The target is a bacterial phosphohistidine phosphatase.

Target sequence: MKSILLFRHGKSDWNANYKKDHDRPLSKRGVKAAKVMGLYLLNIQQIPDLIISSTALRAKTTAQIAKKFGQWNSELILDNNIYHCTIDQLLSILSQQDPKMNFICIVGHQPIFSHFLSEITDSNWVKLPTASMVRIDLPFKNWEELKFGKGVLSWIKKPKELMPFKTTI

Starting minibinder: MTKEEKEYLMPVSVLAFKIKYRDREIVLNDPEKMKYFFIEMIKIVFSMIKQGNTVDEILETFKDP

A model of the two together, with the target as the first chain:
Amino acid sequence: MKSILLFRHGKSDWNANYKKDHDRPLSKRGVKAAKVMGLYLLNIQQIPDLIISSTALRAKTTAQIAKKFGQWNSELILDNNIYHCTIDQLLSILSQQDPKMNFICIVGHQPIFSHFLSEITDSNWVKLPTASMVRIDLPFKNWEELKFGKGVLSWIKKPKELMPFKTTI
Amino acid sequence: MTKEEKEYLMPVSVLAFKIKYRDREIVLNDPEKMKYFFIEMIKIVFSMIKQGNTVDEILETFKDP
């Protein structure tokens, strides 16, 4: 059985000093959410074998923070194709992965993740806020067998479900 | 999908595309990529309309790409 985790980047900071979209950084809230989500995977003992992240700064930083704070022993690789991919390109990236990798985390962007989730599970669209995680289980032994319509949604976790209510004192 | 929902598909897709690609780095320098991603946007918006999402809910999805 193979599994994927779709991990949308944390909330970005539109007001930061950056020149290109690729370089738009995480907001402070996005950094906090990445820490919380990284710890969450440690707490439920579902650490990925491999992380493949978009090269966009907001995605790369989300992956790095989650891996660090969750103490993930995962290999982290960057793939610029995830920055502006189609669902077919995302499927192709996954199909090429080492059969020894059983649980792969993709760090990337909306709306492609909700679209990919809908197609891989043959189900309705699901809204995925920033820093949300979706685990999908796949009935395949090898990544090259991967195809749409065969995935089973395992769980969705949103950062606000794990973050304490913020009080202004 | 109702006739009214079909009438909103293209305007909402255009607006969603403008929101997602407002910084215009890689997509707008290649007309074939632009066409491809716009068609993908139409498919996504169509699916969301069919599921009963409001225009505001659809557009919110694209605000932090």
């Amino acid at each position: 059985m193979k599994s994927i985790l779709l991990f949308r980047h944390g909330k970005s900071d539109w007001n930061a000093n950056y020149k290109k979209d690729h370089d738009r950084p995480l907001s402070k809230r996005g950094v906090k959410a990445a820490k919380v989500m990284g710890l969450y995977l440690l707490n439920i003992q579902q650490i990925p074998d491999l992380i493949i992240s978009s090269t966009a700064l907001r995605a790369k930083t989300t992956a790095q923070i989650a891996k660090k704070f969750g103490q993930w022993n995962s290999e982290l690789i960057l793939d610029n194709n995830i920055y502006h991919c189609t669902i077919d390109q995302l499927l192709s990236i996954l199909s090429q992965q080492d059969p020894k990798m059983n649980f792969i985390c993709i760090v990337g962007h909306q709306p492609i993740f909700s679209h990919f989730l809908s197609e891989i599970t043959d189900s309705n669209w699901v809204k995925l806020p920033t820093a949300s995680m979706v685990r999908i289980d796949l009935p395949f032994k090898n990544w090259e067998e991967l195809k749409f319509g065969k995935g089973v949604l395992s769980w969705i976790k949103k950062p606000k479900e794990l973050m304490p209510f913020k009080t202004t004192i | 999908m109702t006739k009214e929902e079909k009438e909103y598909l293209m305007p909402v897709s255009v607006l969603a595309f403008k929101i997602k690609y407002r910084d215009r780095e890689i997509v707008l320098n290649d007309p074939e990529k632009m066409k491809y991603f716009f068609i993908e946007m139409i498919k996504i918006v169509f699916s969301m309309i069919k599921q009963g999402n409001t225009v505001d809910e659809i557009l919110e999805t694209f605000k932090d790409p």

Every structure and outcome here reflects a prediction of the interface, and none is a lab measurement.

## Trial 1: F37->L + D64->I

Variant F37->L + D64->I is predicted to be a weaker binder than the starting design, our first incumbent. In that design, binder F37 on helix 3 rests against target H84, C85 and T86. Binder D64, in the C-terminal tail, forms a salt bridge with target R24 and hydrogen bonds with target R8, H9 and S12. The variant cannot be placed reliably, so its new contacts are unknown. Isoleucine looks ill-suited to such a polar, basic site, but either mutation could be responsible.

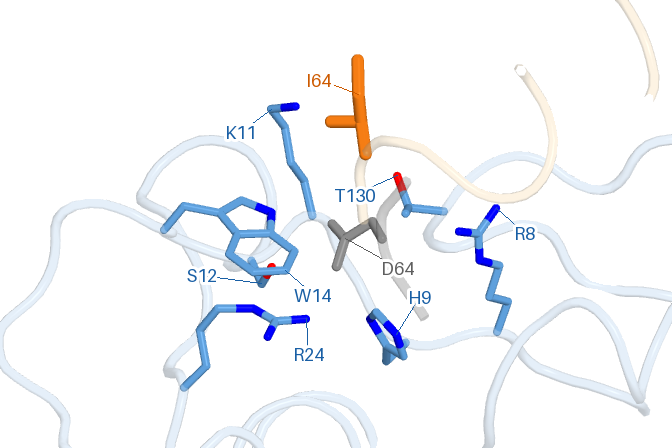
D64->I, with the old side chain in gray, the new one in orange, and target residues including R8, H9, S12 and R24 in blue. Throughout, dashed lines are the polar contacts of just the one model drawn; the discussion ignores those that don't recur across predictions.

## Trial 2: F37->R + P65->I

If the binder is given F37->R + P65->I, it is expected to bind the target worse. The binder's terminal P65 touches target W14, and its backbone hydrogen bonds to target H9, R24 and R58. Again there is no trustworthy placement to inspect. Removing the proline may loosen the tail, while arginine puts a charge where an aromatic ring sat, and the two effects cannot be separated.

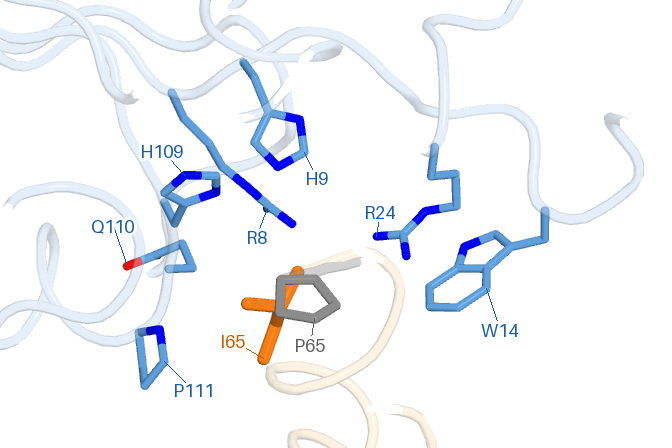
P65->I, shown with target residues including R8, H9, W14 and R24.

## Trial 3: N53->D

The binder with N53->D roughly matches the incumbent in predicted binding. Position 53 lies in a binder loop, and neither asparagine nor aspartate keeps a steady contact with the target, which probably explains why the added charge matters so little. Binder Q51 loses its contact with target N124 at no evident cost. The starting design stays.

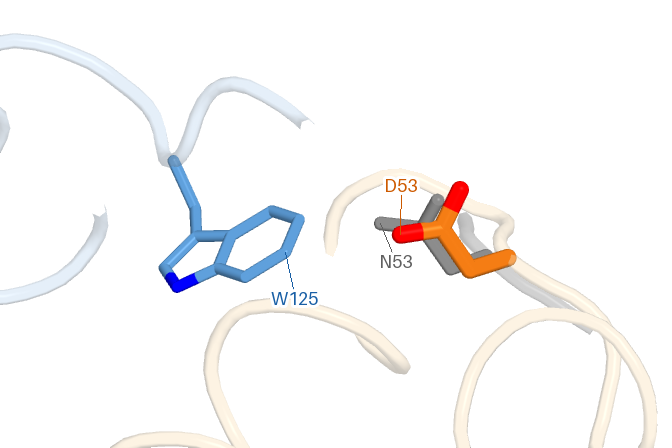
N53->D, shown with target W125.

## Trial 4: S47->K

Variant S47->K is modelled as a greatly improved binder and becomes the incumbent. The serine, on binder helix 3, only grazes target W125. Lysine reaches much farther, forming a salt bridge with target E119 and hydrogen bonds to target S118 and the backbone of S123. Binder E40 also settles against target I87 and I112. The likely lesson is that a long, positive side chain can engage an acidic, polar patch that a short one leaves unused.

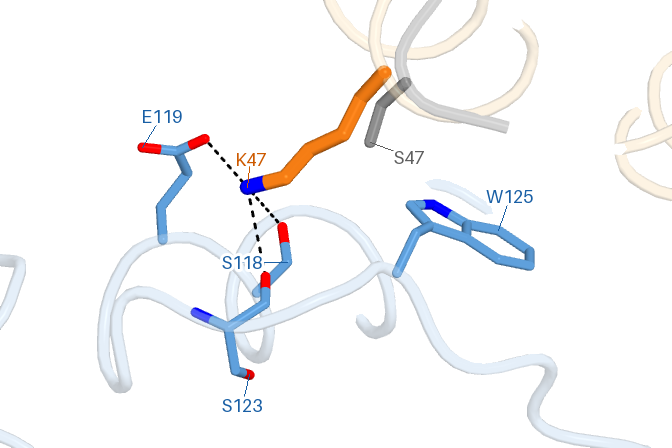
S47->K, shown with target S118, E119, S123 and W125.

## Trial 5: F37->M + E40->R

Give the binder F37->M + E40->R and it is predicted to bind far worse. In the incumbent, E40 on helix 3 lies against target T86, I87 and I112, hydrogen bonding to target H115 and the I87 backbone. The variant has no dependable bound arrangement. Arginine is larger, oppositely charged and unable to replace glutamate as a hydrogen bond acceptor, so it is a reasonable suspect, although the binder also loses the F37 ring.

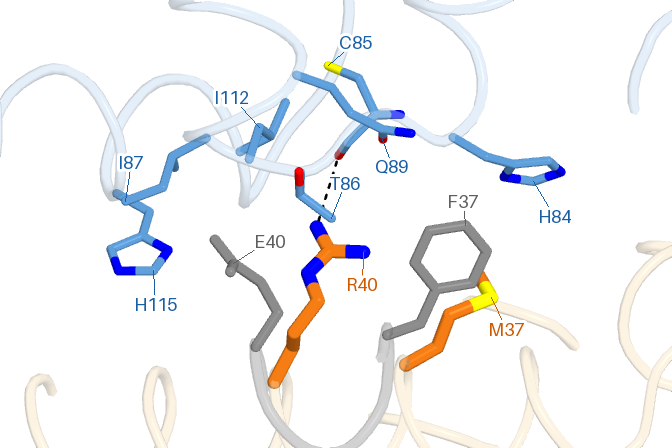
F37->M + E40->R, shown with target residues including H84, T86, I87 and H115.

## Trial 6: I26->V

The binder with I26->V underperforms the incumbent in the prediction. I26, on binder helix 2, leans on target H84, whereas valine, one carbon smaller, hardly reaches it. Contacts shift elsewhere too: binder K20 and R24 gain hydrogen bonds to the target backbone, while binder D64 loses a salt bridge with target R8. Position 26 seems to need enough length to engage the histidine.

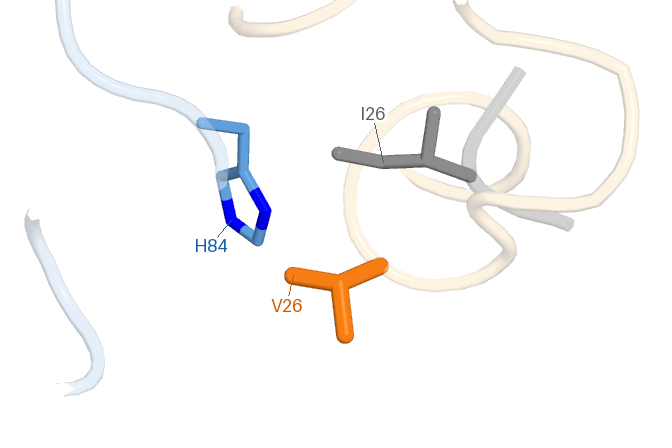
I26->V, shown with target H84.

## Trial 7: I26->E + F62->M

Variant I26->E + F62->M comes out as a much stronger predicted binder, and both mutations are carried forward. Glutamate keeps the contact with target H84 and adds a hydrogen bond to it, which isoleucine cannot do. On binder helix 4, methionine takes over phenylalanine's place against target P111. Binder Y36 also gains contacts with target T86 and Q89, though binder K47 loses its hydrogen bond to target S118. The new bond to H84 is an attractive explanation, but neither mutation is tested alone.

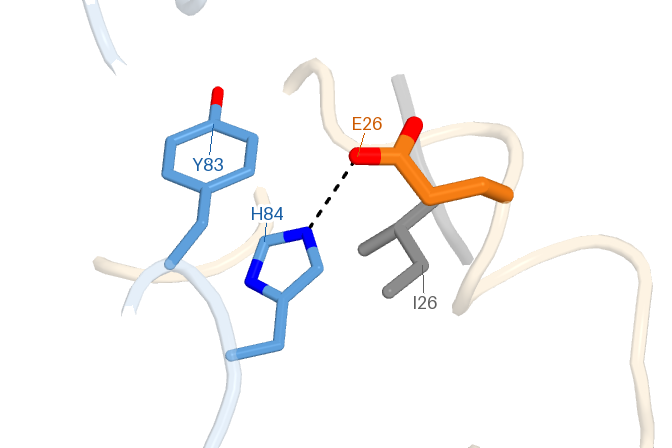
I26->E, shown with target Y83 and H84.

## Trial 8: R24->L + D64->W

With R24->L + D64->W, the binder is expected to bind far worse. Both chains have an R24, so take care here. Binder R24, in the loop before helix 2, makes a salt bridge with target D21 and a hydrogen bond to target Y83. Binder D64 pairs with target R8 and target R24. The variant cannot be positioned with confidence. Neither replacement can form a salt bridge, so two separate polar anchors are plausibly weakened at once.

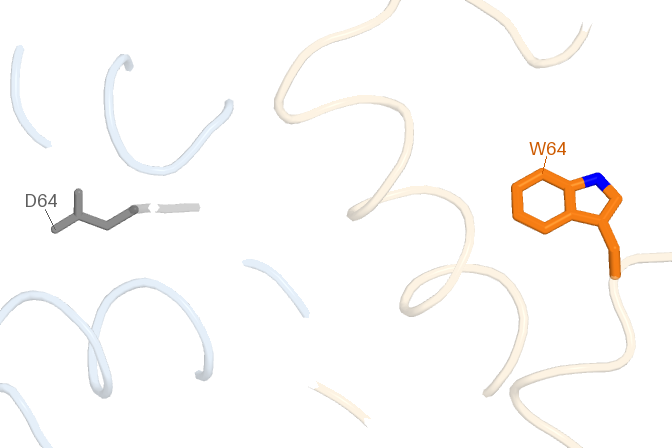
D64->W, with the old binder laid onto the new pose and no target residue near enough to draw.

## Trial 9: Y36->F

The binder with Y36->F is computed to be about level with the incumbent, which is retained. Tyrosine on binder helix 3 touches target T86 and Q89 and hydrogen bonds to T86. Phenylalanine loses that bond but keeps both contacts. This suggests that covering the patch matters more than the hydroxyl, perhaps because water can satisfy the threonine just as well.

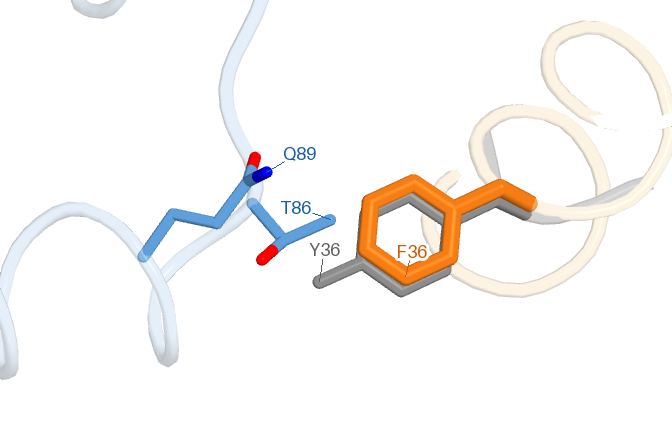
Y36->F, shown with target T86 and Q89.

## Trial 10: R24->L

Variant R24->L behaves as a compromised binder in the prediction. Leucine still lies against target D21 and Y83, but the salt bridge to D21 and the hydrogen bond to Y83 are gone. Nearby, binder E26 loses its hydrogen bond to target H84. Removing the arginine also ends a close approach to the like-charged target R58, but that apparently does not repay the lost polar interactions.

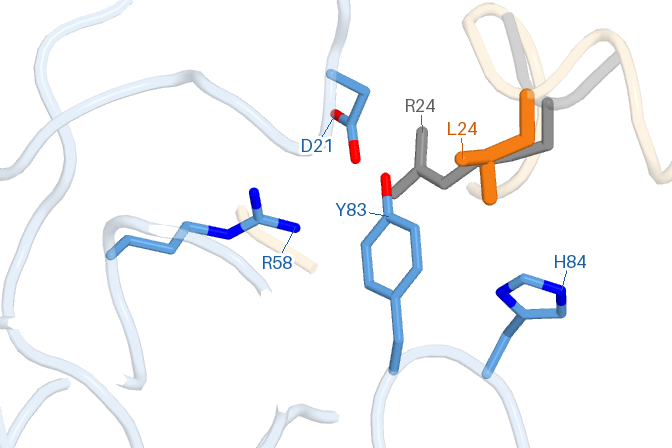
Binder R24->L, shown with target D21, R58, Y83 and H84.

## Trial 11: R24->V + D64->N

If the binder receives R24->V + D64->N, its predicted binding falls sharply. Valine holds no lasting contact with the target, and the bond from binder E26 to target H84 disappears again. Asparagine keeps the backbone hydrogen bond to target R8 but loses the salt bridges with target R8 and R24, along with the contact to target W14. Since asparagine is about the size of aspartate, charge looks important at position 64, though its share of the loss is not isolated.

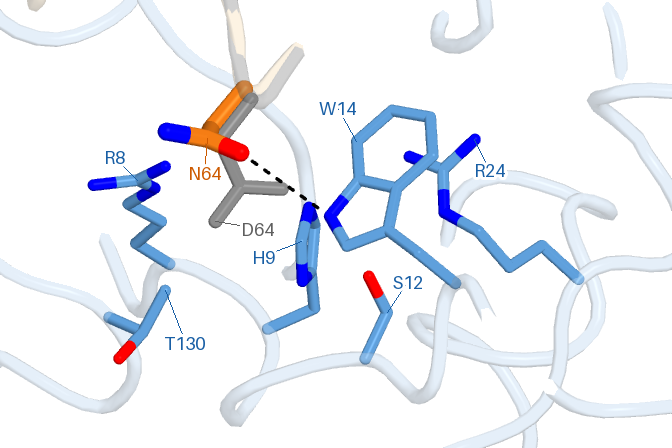
D64->N, shown with target residues including R8, H9, W14 and R24.

## Trial 12: R24->D + F37->L

The binder with R24->D + F37->L is predicted to roughly match the incumbent, so neither mutation is kept. Aspartate gives up the salt bridge and sits near the like-charged target D21, yet it hydrogen bonds to target Y83 and H84, while binder E26 lets go of H84. Leucine at 37 still touches target H84 but no longer C85 or T86.

Set beside trial 10, this suggests that hydrogen bonding from position 24 counts for more than a positive charge, although the two mutations could be offsetting each other. It also hints that D64->I was the larger problem in trial 1.

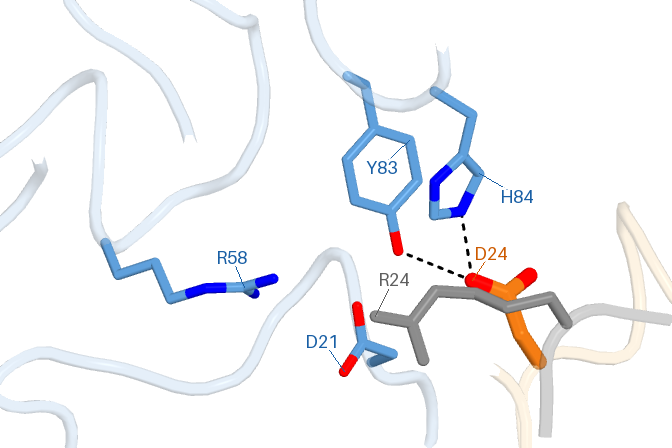
Binder R24->D, shown with target D21, R58, Y83 and H84.

## Trial 13: R24->L + K43->T

Variant R24->L + K43->T is modelled as a severely weakened binder. Leucine again touches target D21 and Y83 without arginine's polar bonds. On binder helix 3, threonine sits against target H115, which lysine only brushed, but binder Y36 comes away from target T86 and Q89. The drop exceeds that of R24->L alone, so K43->T appears to add harm in this background despite its closer contact, possibly by shifting how the helix sits.

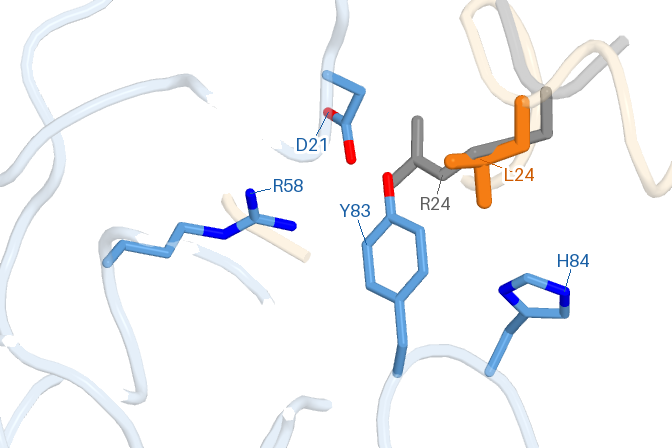
The R24->L mutation of this pair, shown with target D21, R58, Y83 and H84.

## Trial 14: K20->Q + M62->L

Given K20->Q + M62->L, the binder is expected to bind much worse. Binder K20 on helix 1 and M62 on helix 4 both meet target P111, and so do their replacements, so the local contacts do not explain the result. Farther off, binder Y36 loses its hold on target T86 and Q89 while a few other contacts appear. The binder may be seated differently, but the cause cannot be assigned to either mutation.

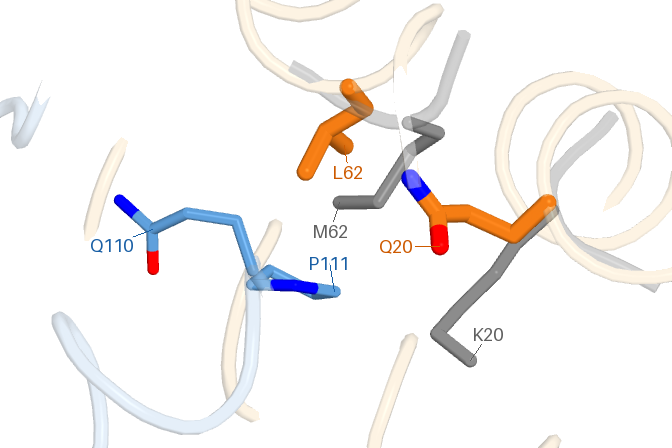
K20->Q + M62->L, shown with target Q110 and P111.

## Trial 15: K63->L

The binder with K63->L falls short of the incumbent in predicted binding. At this position on binder helix 4, both lysine and leucine only skim target W14, and the one other change is a new hydrogen bond from binder D64 to target S12. These contacts offer no explanation for the loss.

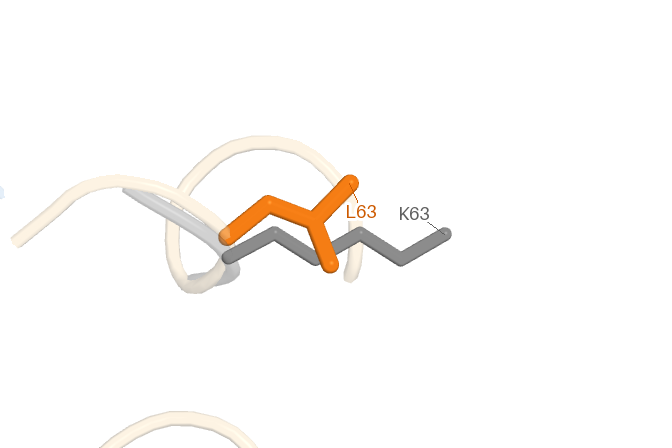
K63->L, with no target residue near enough to draw.

## Trial 16: V27->Q

Variant V27->Q is computed to be a poorer binder. Valine on binder helix 2 sits against target H84, whereas glutamine contacts target Y83 instead. Binder E26 loses its grip on H84, and binder Y36 loses its hydrogen bond to target T86. A compact nonpolar residue at 27 probably helps hold helix 2 where E26 can reach the histidine.

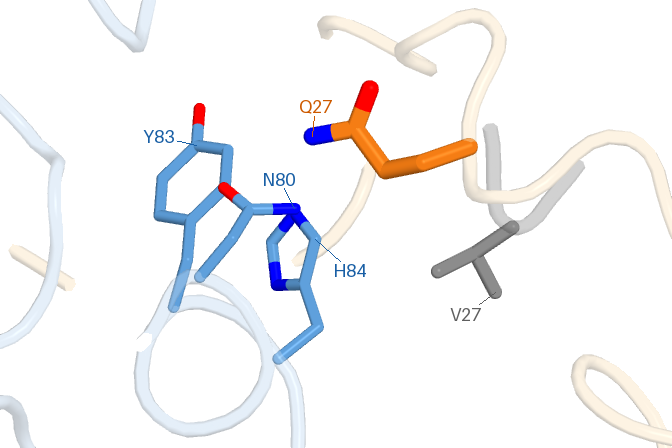
V27->Q, with the old binder laid onto the new pose, shown with target N80, Y83 and H84.

## Trial 17: Y36->M + Q51->S

If the binder is given Y36->M + Q51->S, it is predicted to bind better, and this variant becomes the incumbent. Both positions are on binder helix 3. Methionine covers target T86 and Q89 without tyrosine's hydrogen bond, consistent with trial 9. Serine gives up glutamine's hydrogen bond to target N124, but still touches target N124 and W125 and bonds to the W125 backbone. Binder K47 also regains contact with target S118. Smaller side chains may let the helix fit more comfortably, but the contacts do not clearly account for the gain or show which mutation supplies it.

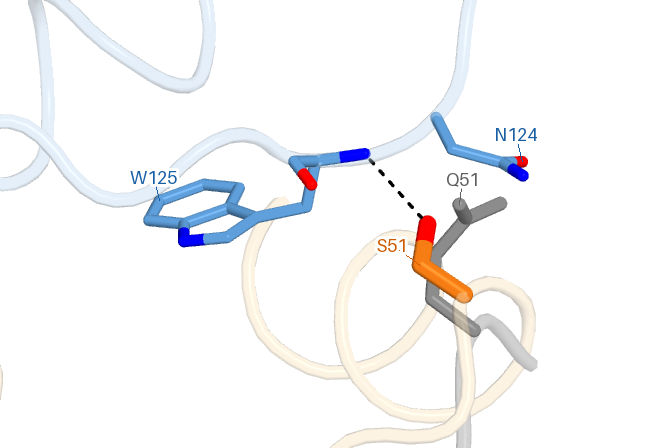
Q51->S, shown with target N124 and W125.

## The overall best design

The trial 17 variant is the best of the series, with far better predicted binding than the start and a confidently modelled interface. It carries I26->E + Y36->M + S47->K + Q51->S + F62->M.

Final sequence: MTKEEKEYLMPVSVLAFKIKYRDREEVLNDPEKMKMFFIEMIKIVFKMIKSGNTVDEILETMKDP

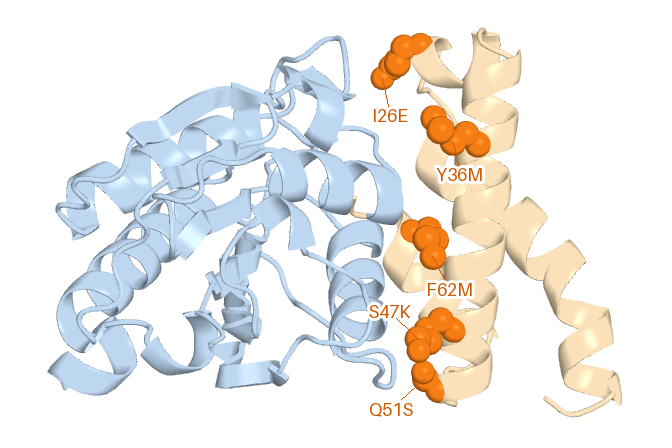
The whole final complex, with the target in pale blue, the binder in pale orange and side chains that differ from the start as orange spheres.

## What this target wants from a binder

The predictions favor a helix 3 that combines nonpolar contact with well-placed charges. The clearest single gain comes from lysine at binder position 47, facing target E119. Binder E40 bonds to target H115 and the I87 backbone, while a hydrophobic residue at 37 meets target H84. Position 36 covers target T86 and Q89 and needs no hydroxyl, and serine suffices at 51. Binder I44 and M48 lie against target W125, though neither is varied here.

Around target Y83 and H84, the favored binder has a hydrogen-bonding side chain at 24, glutamate at 26 and compact valine at 27. Against target P111, it keeps K20 and M62. Its tail presents an acidic D64 and the P65 backbone to the basic site formed by target R8, H9, R24 and R58.

The predictions argue against nonpolar residues at binder positions 24 and 63, valine at 26 and glutamine at 27. With less certainty, because the evidence comes from paired mutations, they also disfavor removing the charge at 64, reversing it at 40, replacing P65 or putting threonine at 43.